# Substitutions in a nanobody against ribosomal protein uL22

The target is the bacterial large ribosomal subunit protein uL22: MAVKSIGRYVRVSPRKARLVIDMIRGRYVQEALDILRDSPKAVAKTIEKLVRVGIANAENTQDVSDVDTLYIKEAYVDQGPTMKRFRPRAMGRATRIRKRTSHITVILDEKP

The binder starts as this nanobody, numbered sequentially along its chain: QVQLVESGGGLVQAGGSLRLSCAASGRTFSIKTMAWFRQAPGKEREFVAAVNNHDFTYYADSVKGRFTISRDNAKNTVFLQMNSLKPEDTAVYYCAASLSYRGRRVAENYDYWGQGTQVTVSS

Folding the sequences together gives this model.
Amino acid sequence: MAVKSIGRYVRVSPRKARLVIDMIRGRYVQEALDILRDSPKAVAKTIEKLVRVGIANAENTQDVSDVDTLYIKEAYVDQGPTMKRFRPRAMGRATRIRKRTSHITVILDEKP
Amino acid sequence: QVQLVESGGGLVQAGGSLRLSCAASGRTFSIKTMAWFRQAPGKEREFVAAVNNHDFTYYADSVKGRFTISRDNAKNTVFLQMNSLKPEDTAVYYCAASLSYRGRRVAENYDYWGQGTQVTVSS
């Protein structure tokens, strides 16, 4: 019954993503969606999309008839590639910029 | 604390369409689910359709494919678009609101009710 939803190469640091993921782990999906909608963090919209994709997949592929039984069984963030960029500066100089990325996994299942 | 007002009922020929509206006022931010129920004379009130504040929709088997529930996005108004109406759809239609996500098909789990609007489908 478990349904996995993954967002790869999300342009947010794993630490920032984990702050939001930790708030929804273990919750019913409707309550998780409440938390994500009310969150001021930009990554919450990305995580909301992942949860909604998981719900749709559960309805379509696992024959889940009642979305109200679905909960966030697992949720975690893996480190993605770090993007190294150069920003042009005056007099031919450049500043190195590091941008972290994340792979975000959400696993839904029905609660007994 | 919440008031619900239905509109849009009336008389229609079989195969026709009607659109019901339900406007909520008062402490509407606490509403999780809004639904339509119906009651034909001499029968118990039965579930028709529901939509929650995350836009998940639910339908009774008898109306699937013919009725569409929706809500206004800013919003305290829920609509029921009824297509391909049959004489057995004749009933008083009630709007209901719940403070929870669960038990949406059970009338006893709804906290607030409207006055009802008559829908009559003639053959």

Every structure and every change in binding we discuss is a computer prediction, not a measurement.

## Round 1: Phe56Met

We begin with Phe56Met in the binder's CDR2, where the phenylalanine rests against the target's Gln30, Leu33 and Ile55. Versus the starting design, this variant is predicted to be about an equally good binder, so we keep Phe56.

Methionine reaches only Gln30, and the binder's Asn52 and Tyr58 lose their hydrogen bonds to that residue. The contacts don't explain why these losses cost so little.

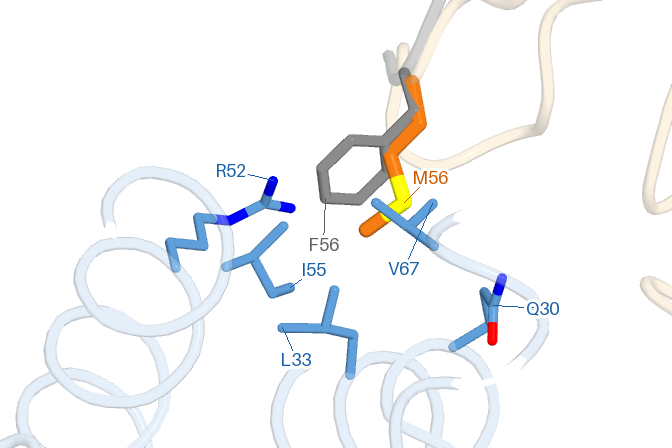
Phe56Met with target residues Gln30, Leu33, Arg52, Ile55 and Val67; in the close-ups, the old side chain is gray, the new one orange and the target's residues blue. The close-ups each come from a single predicted structure, whose polar contacts are dashed; the text counts only contacts that most of the models share.

## Round 2: Arg104Lys

Now take Arg104Lys in CDR3, where the arginine forms salt bridges with the target's Asp66 and Asp68. It would seem that this leaves predicted affinity higher, and the variant becomes the current lead.

Lysine pairs with the same aspartates. Meanwhile, the binder's Phe56 gains contact with target Val67, and its Tyr58 hydrogen-bonds to target Asp68. Perhaps the slimmer cation lets its neighbors settle closer.

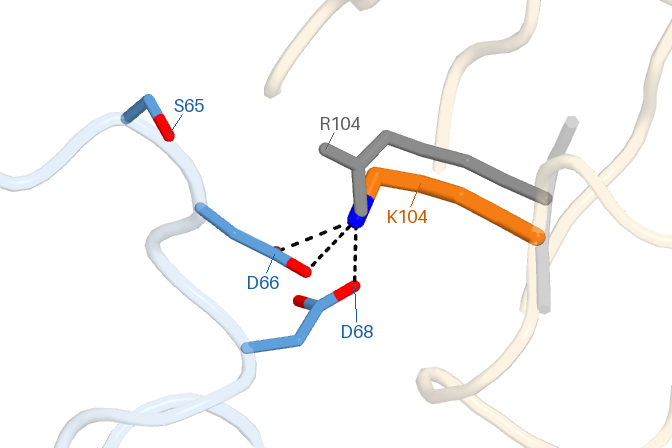
Arg104Lys with target residues Ser65, Asp66 and Asp68.

## Round 3: Tyr58Ser/Tyr101Asn

Here two tyrosines change together. Tyr58, in CDR2, hydrogen-bonds to the target's Gln30 and Asp68, while Tyr101, in CDR3, lies against Gln30 and Asp34 and hydrogen-bonds to the latter. The predicted effect on binding is unfavorable, and the current lead stands.

Ser58 makes no lasting contact. Asn101 still touches Gln30 and bonds to Asp34, but the surrounding contacts rearrange, and the binder's Arg102 loses its salt bridge to target Glu31. Smaller side chains probably cover this surface less well, though we can't divide the blame.

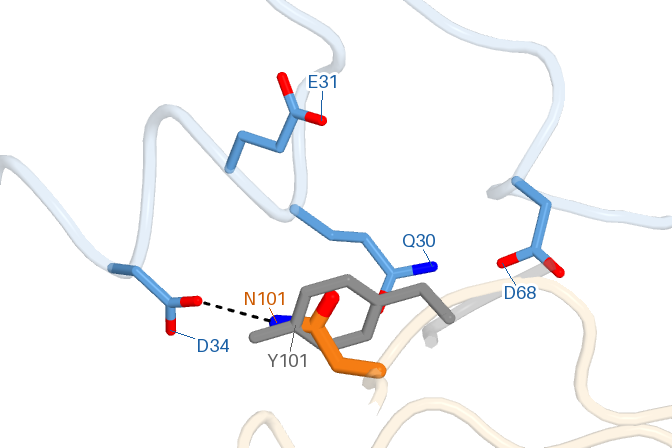
Tyr101Asn with target residues Gln30, Glu31, Asp34 and Asp68.

## Round 4: Lys32Ile

In CDR1 we try Lys32Ile, replacing a lysine that forms a salt bridge with the target's Asp34. The computed affinity trails that of the current lead by a wide margin, so Lys32 stays.

No reliable binding arrangement emerges. A plausible reading is that Asp34 needs a charged partner here, which a short hydrocarbon cannot supply.

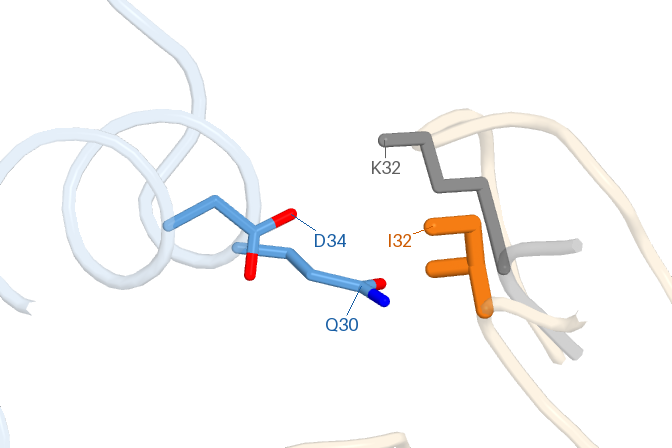
Lys32Ile with target residues Gln30 and Asp34.

## Round 5: Asn52His/His54Tyr

Both substitutions lie in CDR2. Asn52 hydrogen-bonds to the target's Gln30. His54 sits against the helix at Leu33 and Asp34, bonding to the Asp34 side chain and to the backbone of Gln30 and Asp34. Predicted binding after this pair is sharply reduced, and we keep neither.

The complex cannot be placed with confidence. Both new side chains are larger, so crowding is possible, but we have no contacts to check that against.

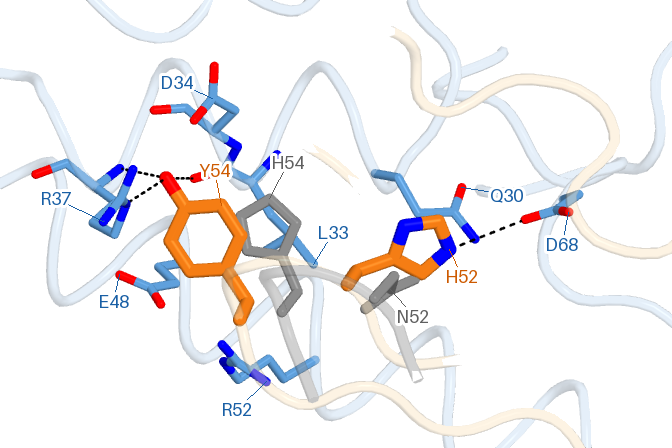
Asn52His/His54Tyr with target residues Gln30, Leu33, Asp34, Arg37, Glu48, Arg52 and Asp68.

## Round 6: Tyr58Arg/Arg102Lys

Tyr58 bonds to the target's Gln30 and Asp68, while Arg102, in CDR3, leans on target Tyr28 and pairs with Glu31. Should the binder carry Tyr58Arg/Arg102Lys, its affinity is expected to fall steeply, so the current lead stays.

Arg58 forms salt bridges with Asp66 and Asp68, but the binder's Lys104 loses those very partners, and Lys102 merely grazes Asp68. The added cation may simply displace an existing one, while Glu31 loses its partner at 102.

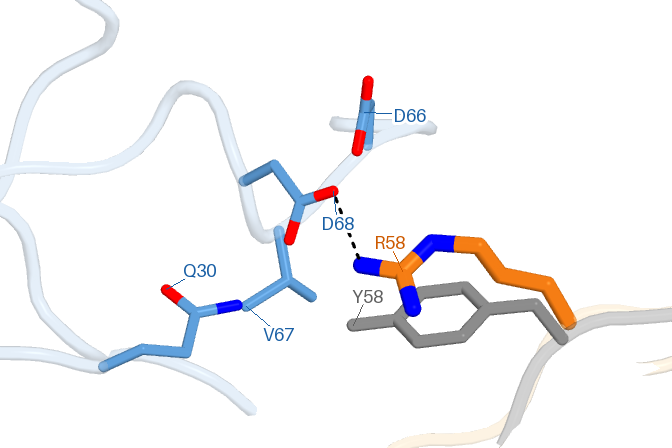
Tyr58Arg with target residues Gln30, Asp66, Val67 and Asp68.

## Round 7: His54Val/Arg102His

This round changes His54, with its hydrogen bonds to the target helix, and Arg102, with its hold on target Tyr28 and Glu31. Versus the current lead, the variant is predicted to be the weaker binder, and we set it aside.

Val54 fits against Gln30, Leu33 and Asp34, but its side chain cannot hydrogen-bond. His102 keeps Tyr28 and gives up the salt bridge. Each position preserves packing while losing polar contacts, and either could account for the decline.

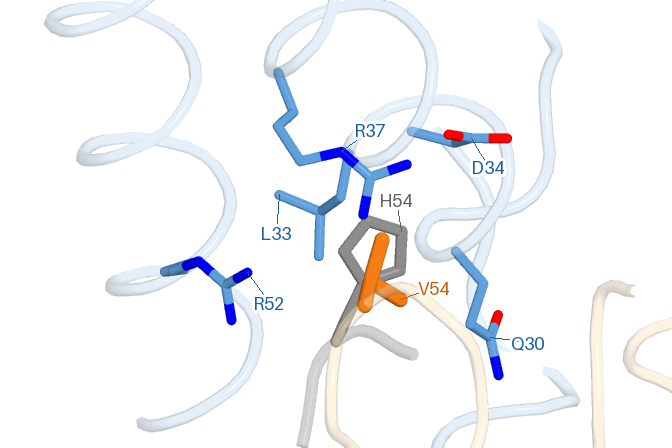
His54Val with target residues Gln30, Leu33, Asp34, Arg37 and Arg52.

## Round 8: Lys32Arg/His54Tyr

Both of these binder residues engage the target's Asp34, Lys32 through a salt bridge and His54 through hydrogen bonds and packing. It would seem that the pair leaves modelled affinity much lower, so it is dropped.

Arg32 keeps the salt bridge, and Tyr54 still bonds to the helix. Look at the neighbors, though: the binder's Asn52 loses target Gln30, and its Phe56 loses Gln30 and Leu33. The bigger ring may push CDR2 out of place, although Arg32 could also contribute.

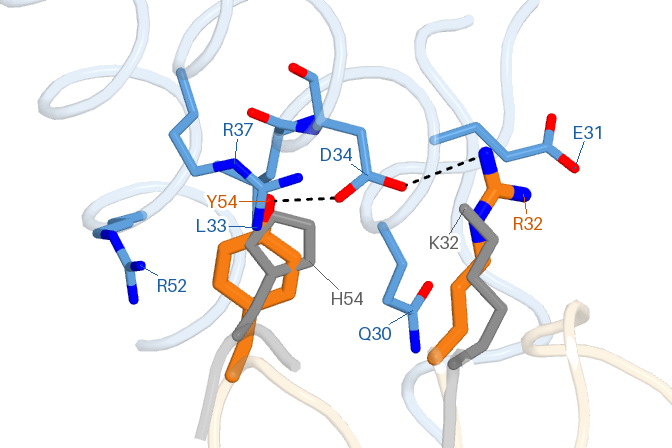
Lys32Arg/His54Tyr with target residues Gln30, Glu31, Leu33, Asp34, Arg37 and Arg52.

## Round 9: Asp55Gly

Next is Asp55Gly, at a CDR2 position with no persistent target contact. Its computed effect on binding is favorable, and it joins Arg104Lys in the current lead.

Glycine makes no lasting contact either, so direct interactions don't explain the gain. It may ease the turn between the binder's His54 and Phe56, or help by removing a negative charge from a binder facing an acidic site.

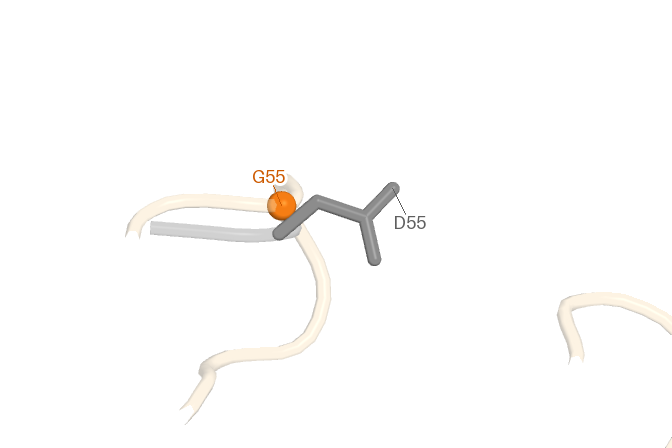
Asp55Gly, with no target residue close enough to be drawn.

## Round 10: Tyr101Ser

In the current lead, Tyr101 spreads across the target's Gln30, Glu31 and Asp34 and hydrogen-bonds to Asp34. The predicted affinity conferred by Tyr101Ser falls far short of the current lead's, so the tyrosine stays.

Serine keeps the hydrogen bond but none of the packing. The binder also loses the salt bridges from Arg102 to target Glu31 and from Lys104 to target Asp66. This suggests that the ring both covers the helix and positions the rest of CDR3.

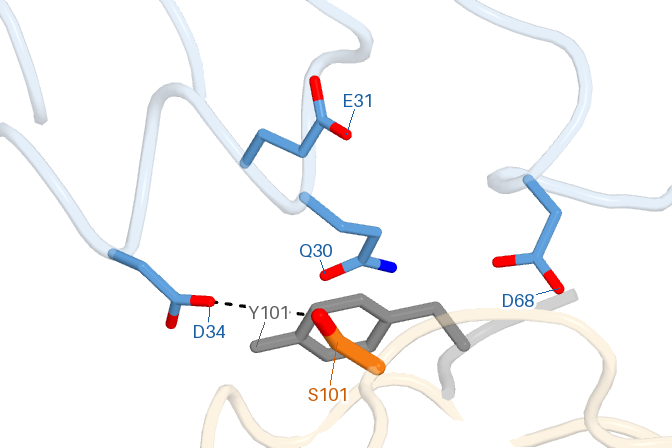
Tyr101Ser with target residues Gln30, Glu31, Asp34 and Asp68.

## Round 11: Leu99Asp/Ser100Arg

These substitutions sit side by side in CDR3, where neither Leu99 nor Ser100 touches the target consistently. Binding after the pair is improved, tentatively and by prediction, and we carry both into the current lead.

The new side chains also stay off the target, but the binder's Arg102 gains a hydrogen bond to the backbone of target Asp68. They may act through the loop's shape, and we can't credit either alone.

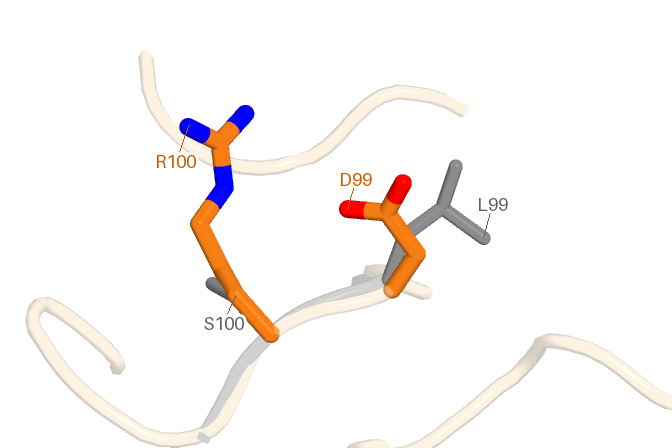
Leu99Asp/Ser100Arg, with no target residue close enough to be drawn.

## Round 12: Arg102His

Arg102 now touches the target's Tyr28 and Asp68, bonds to the Asp68 backbone and pairs with Glu31. Should the binder carry Arg102His alone, its affinity is expected to drop a long way, so we retain arginine.

Histidine keeps Tyr28 and the backbone bond but loses the salt bridge, and the binder's Tyr101 slips off Glu31. Lysine also missed that bridge in round 6, so arginine's reach and broad charged tip probably matter beyond charge alone.

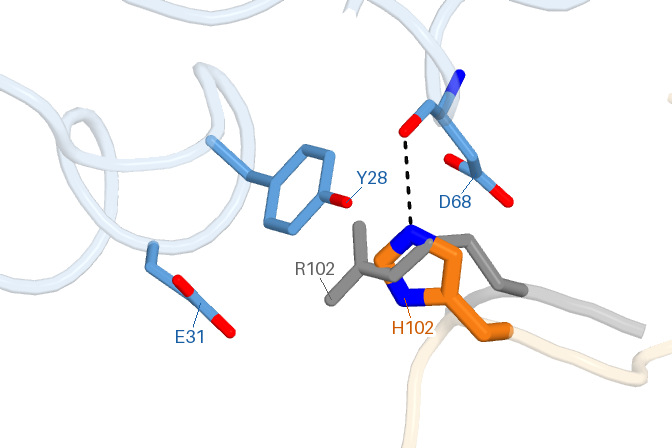
Arg102His with target residues Tyr28, Glu31 and Asp68.

## Round 13: His54Trp/Lys104Tyr

Besides gripping the target's Gln30, Leu33 and Asp34, His54 now bonds through its own backbone to target Arg52. Lys104 pairs with Asp66 and Asp68. Versus the current lead, His54Trp/Lys104Tyr is predicted to be much the weaker binder, and it goes no further.

Trp54 spreads over Leu33, Arg37, Glu48 and Arg52 and still bonds to Asp34, but loses the bonds to the helix backbone. Tyr104 touches the aspartates and bonds to Asp66, without a charge to offer. The binder's Asn52, Tyr58 and Arg102 also lose polar contacts, which the added aromatic surface apparently cannot repay.

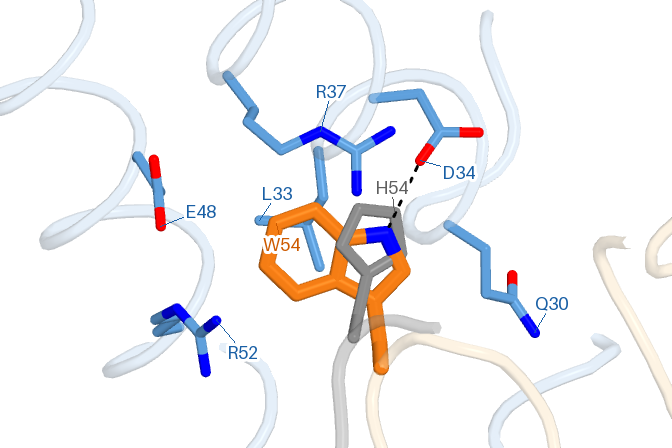
His54Trp with target residues Gln30, Leu33, Asp34, Arg37, Glu48 and Arg52.

## Round 14: His54Ile/Tyr58Lys

Here His54, bonded to the target helix, changes along with Tyr58, which rests on and hydrogen-bonds to target Asp68. It would seem that predicted affinity ends up far lower, leaving the current lead in place.

Ile54 only nestles against Gln30 and Leu33. Lys58 pairs with Asp66 while the binder's Lys104 loses it, echoing round 6. CDR3 picks up other hydrogen bonds, but Arg102 loses Glu31 and the Asp68 backbone. Both lost polarity at 54 and competition between cations are plausible causes.

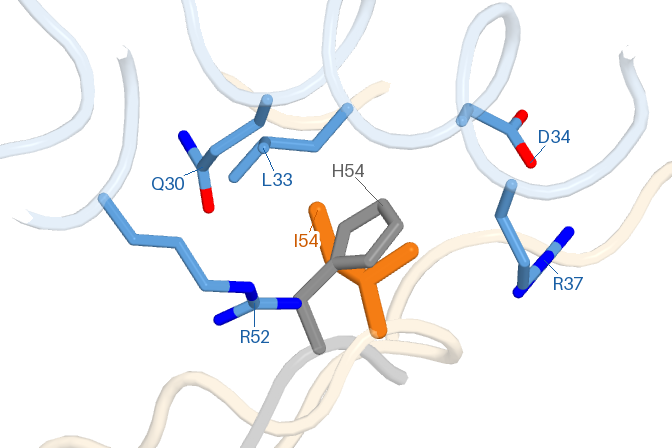
His54Ile with target residues Gln30, Leu33, Asp34, Arg37 and Arg52.

## Round 15: Tyr58Lys/Tyr101Ser

This pair replaces Tyr58, on the target's Asp68, and Tyr101, on its Gln30, Glu31 and Asp34. The modelled effect on binding is strongly unfavorable, and we keep both tyrosines.

Lys58 only brushes Ser65 and Asp66, and Ser101 holds just its bond to Asp34. Despite new contacts elsewhere, the same CDR3 salt bridges disappear as in round 10, so the serine may be enough to explain the loss.

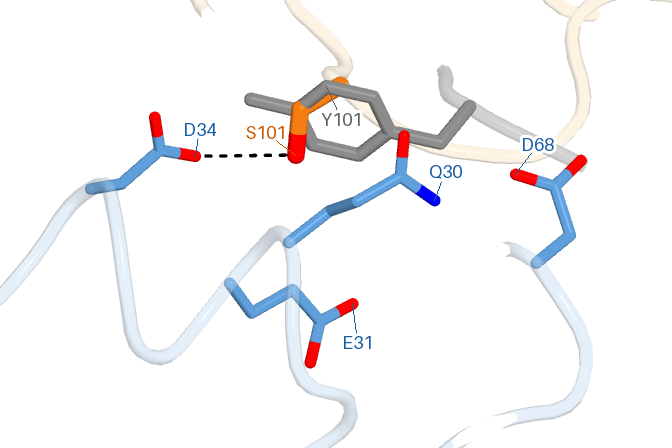
Tyr101Ser with target residues Gln30, Glu31, Asp34 and Asp68.

## Round 16: Tyr101Gln

Tyr101Gln puts a flexible amide in place of the ring that covers the target's Gln30, Glu31 and Asp34. The expected affinity lags far behind the current lead's, so we pass on it.

No dependable pose is found. Glutamine can hydrogen-bond, but presumably lacks the broad, rigid face this helix favors.

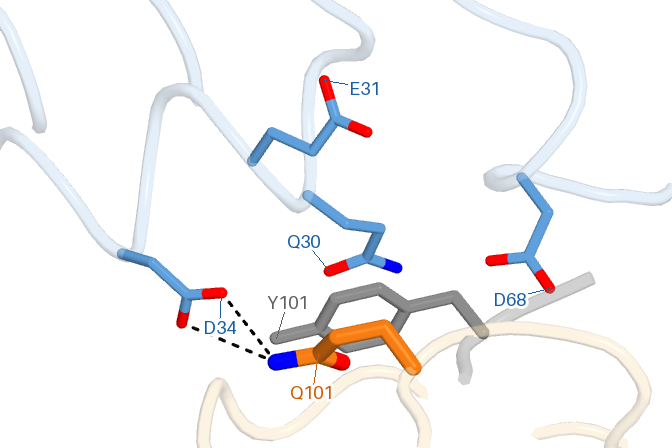
Tyr101Gln with target residues Gln30, Glu31, Asp34 and Asp68.

## Round 17: Tyr101Asn

Tyr101Asn puts a shorter amide at that position, where tyrosine lies along the target helix and bonds to Asp34. Predicted binding after this substitution is greatly reduced, and the current lead stands.

Again the binder finds no convincing placement. Asn101 did make contacts in round 3, but in a different sequence that was also predicted to bind less well. Every replacement tried here points to a need for the ring.

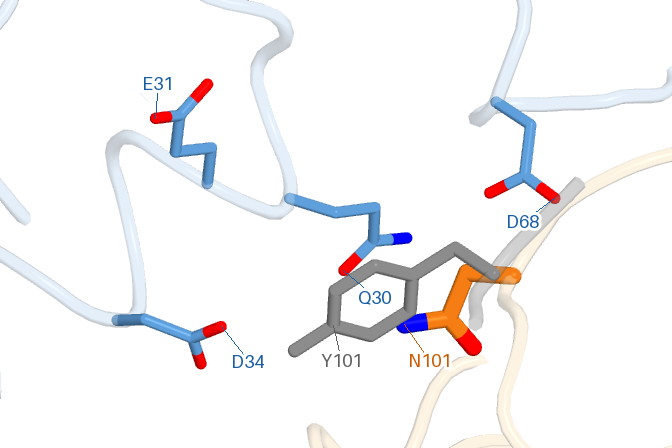
Tyr101Asn with target residues Gln30, Glu31, Asp34 and Asp68.

## What this target wants

The best design carries Asp55Gly/Leu99Asp/Ser100Arg/Arg104Lys. Its interface is modelled with confidence, and it is predicted to bind far better than the starting nanobody.

Its sequence is: QVQLVESGGGLVQAGGSLRLSCAASGRTFSIKTMAWFRQAPGKEREFVAAVNNHGFTYYADSVKGRFTISRDNAKNTVFLQMNSLKPEDTAVYYCAASDRYRGKRVAENYDYWGQGTQVTVSS

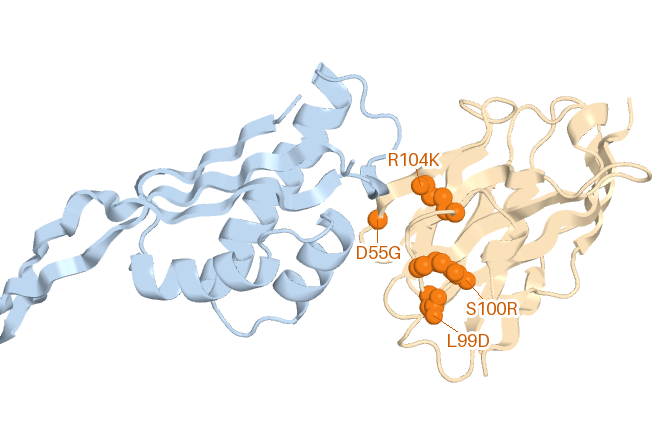
The whole final complex, with the target pale blue, the binder pale orange and the side chains that differ from the start as orange spheres.

The predictions favor well-placed cations against this acidic site: the binder's Lys32 for target Asp34, Arg102 for Glu31, and Lys104, in preference to arginine, for Asp66 and Asp68.

They also favor the binder's Tyr101 across target Gln30, Glu31 and Asp34, and a compact, hydrogen-bonding His54 against the same helix, with Asn52 and Asn53 bonding to Gln30 and Asp34 respectively. Tyr58 suits target Asp68. The binder's Phe56 covers the hydrophobic patch of Leu33, Ile55 and Val67, though methionine did about as well. The support for keeping Asn52, His54 and Tyr58 comes only from paired substitutions.

They disfavor a hydrophobe at binder position 32, a smaller polar residue at 101 and histidine at 102. With less certainty, they discourage bulky or purely hydrophobic residues at 54, and a cation at 58 that may compete with Lys104. The predicted gains come from conserving the charge at 104 and from changing loop residues next to those that touch the target.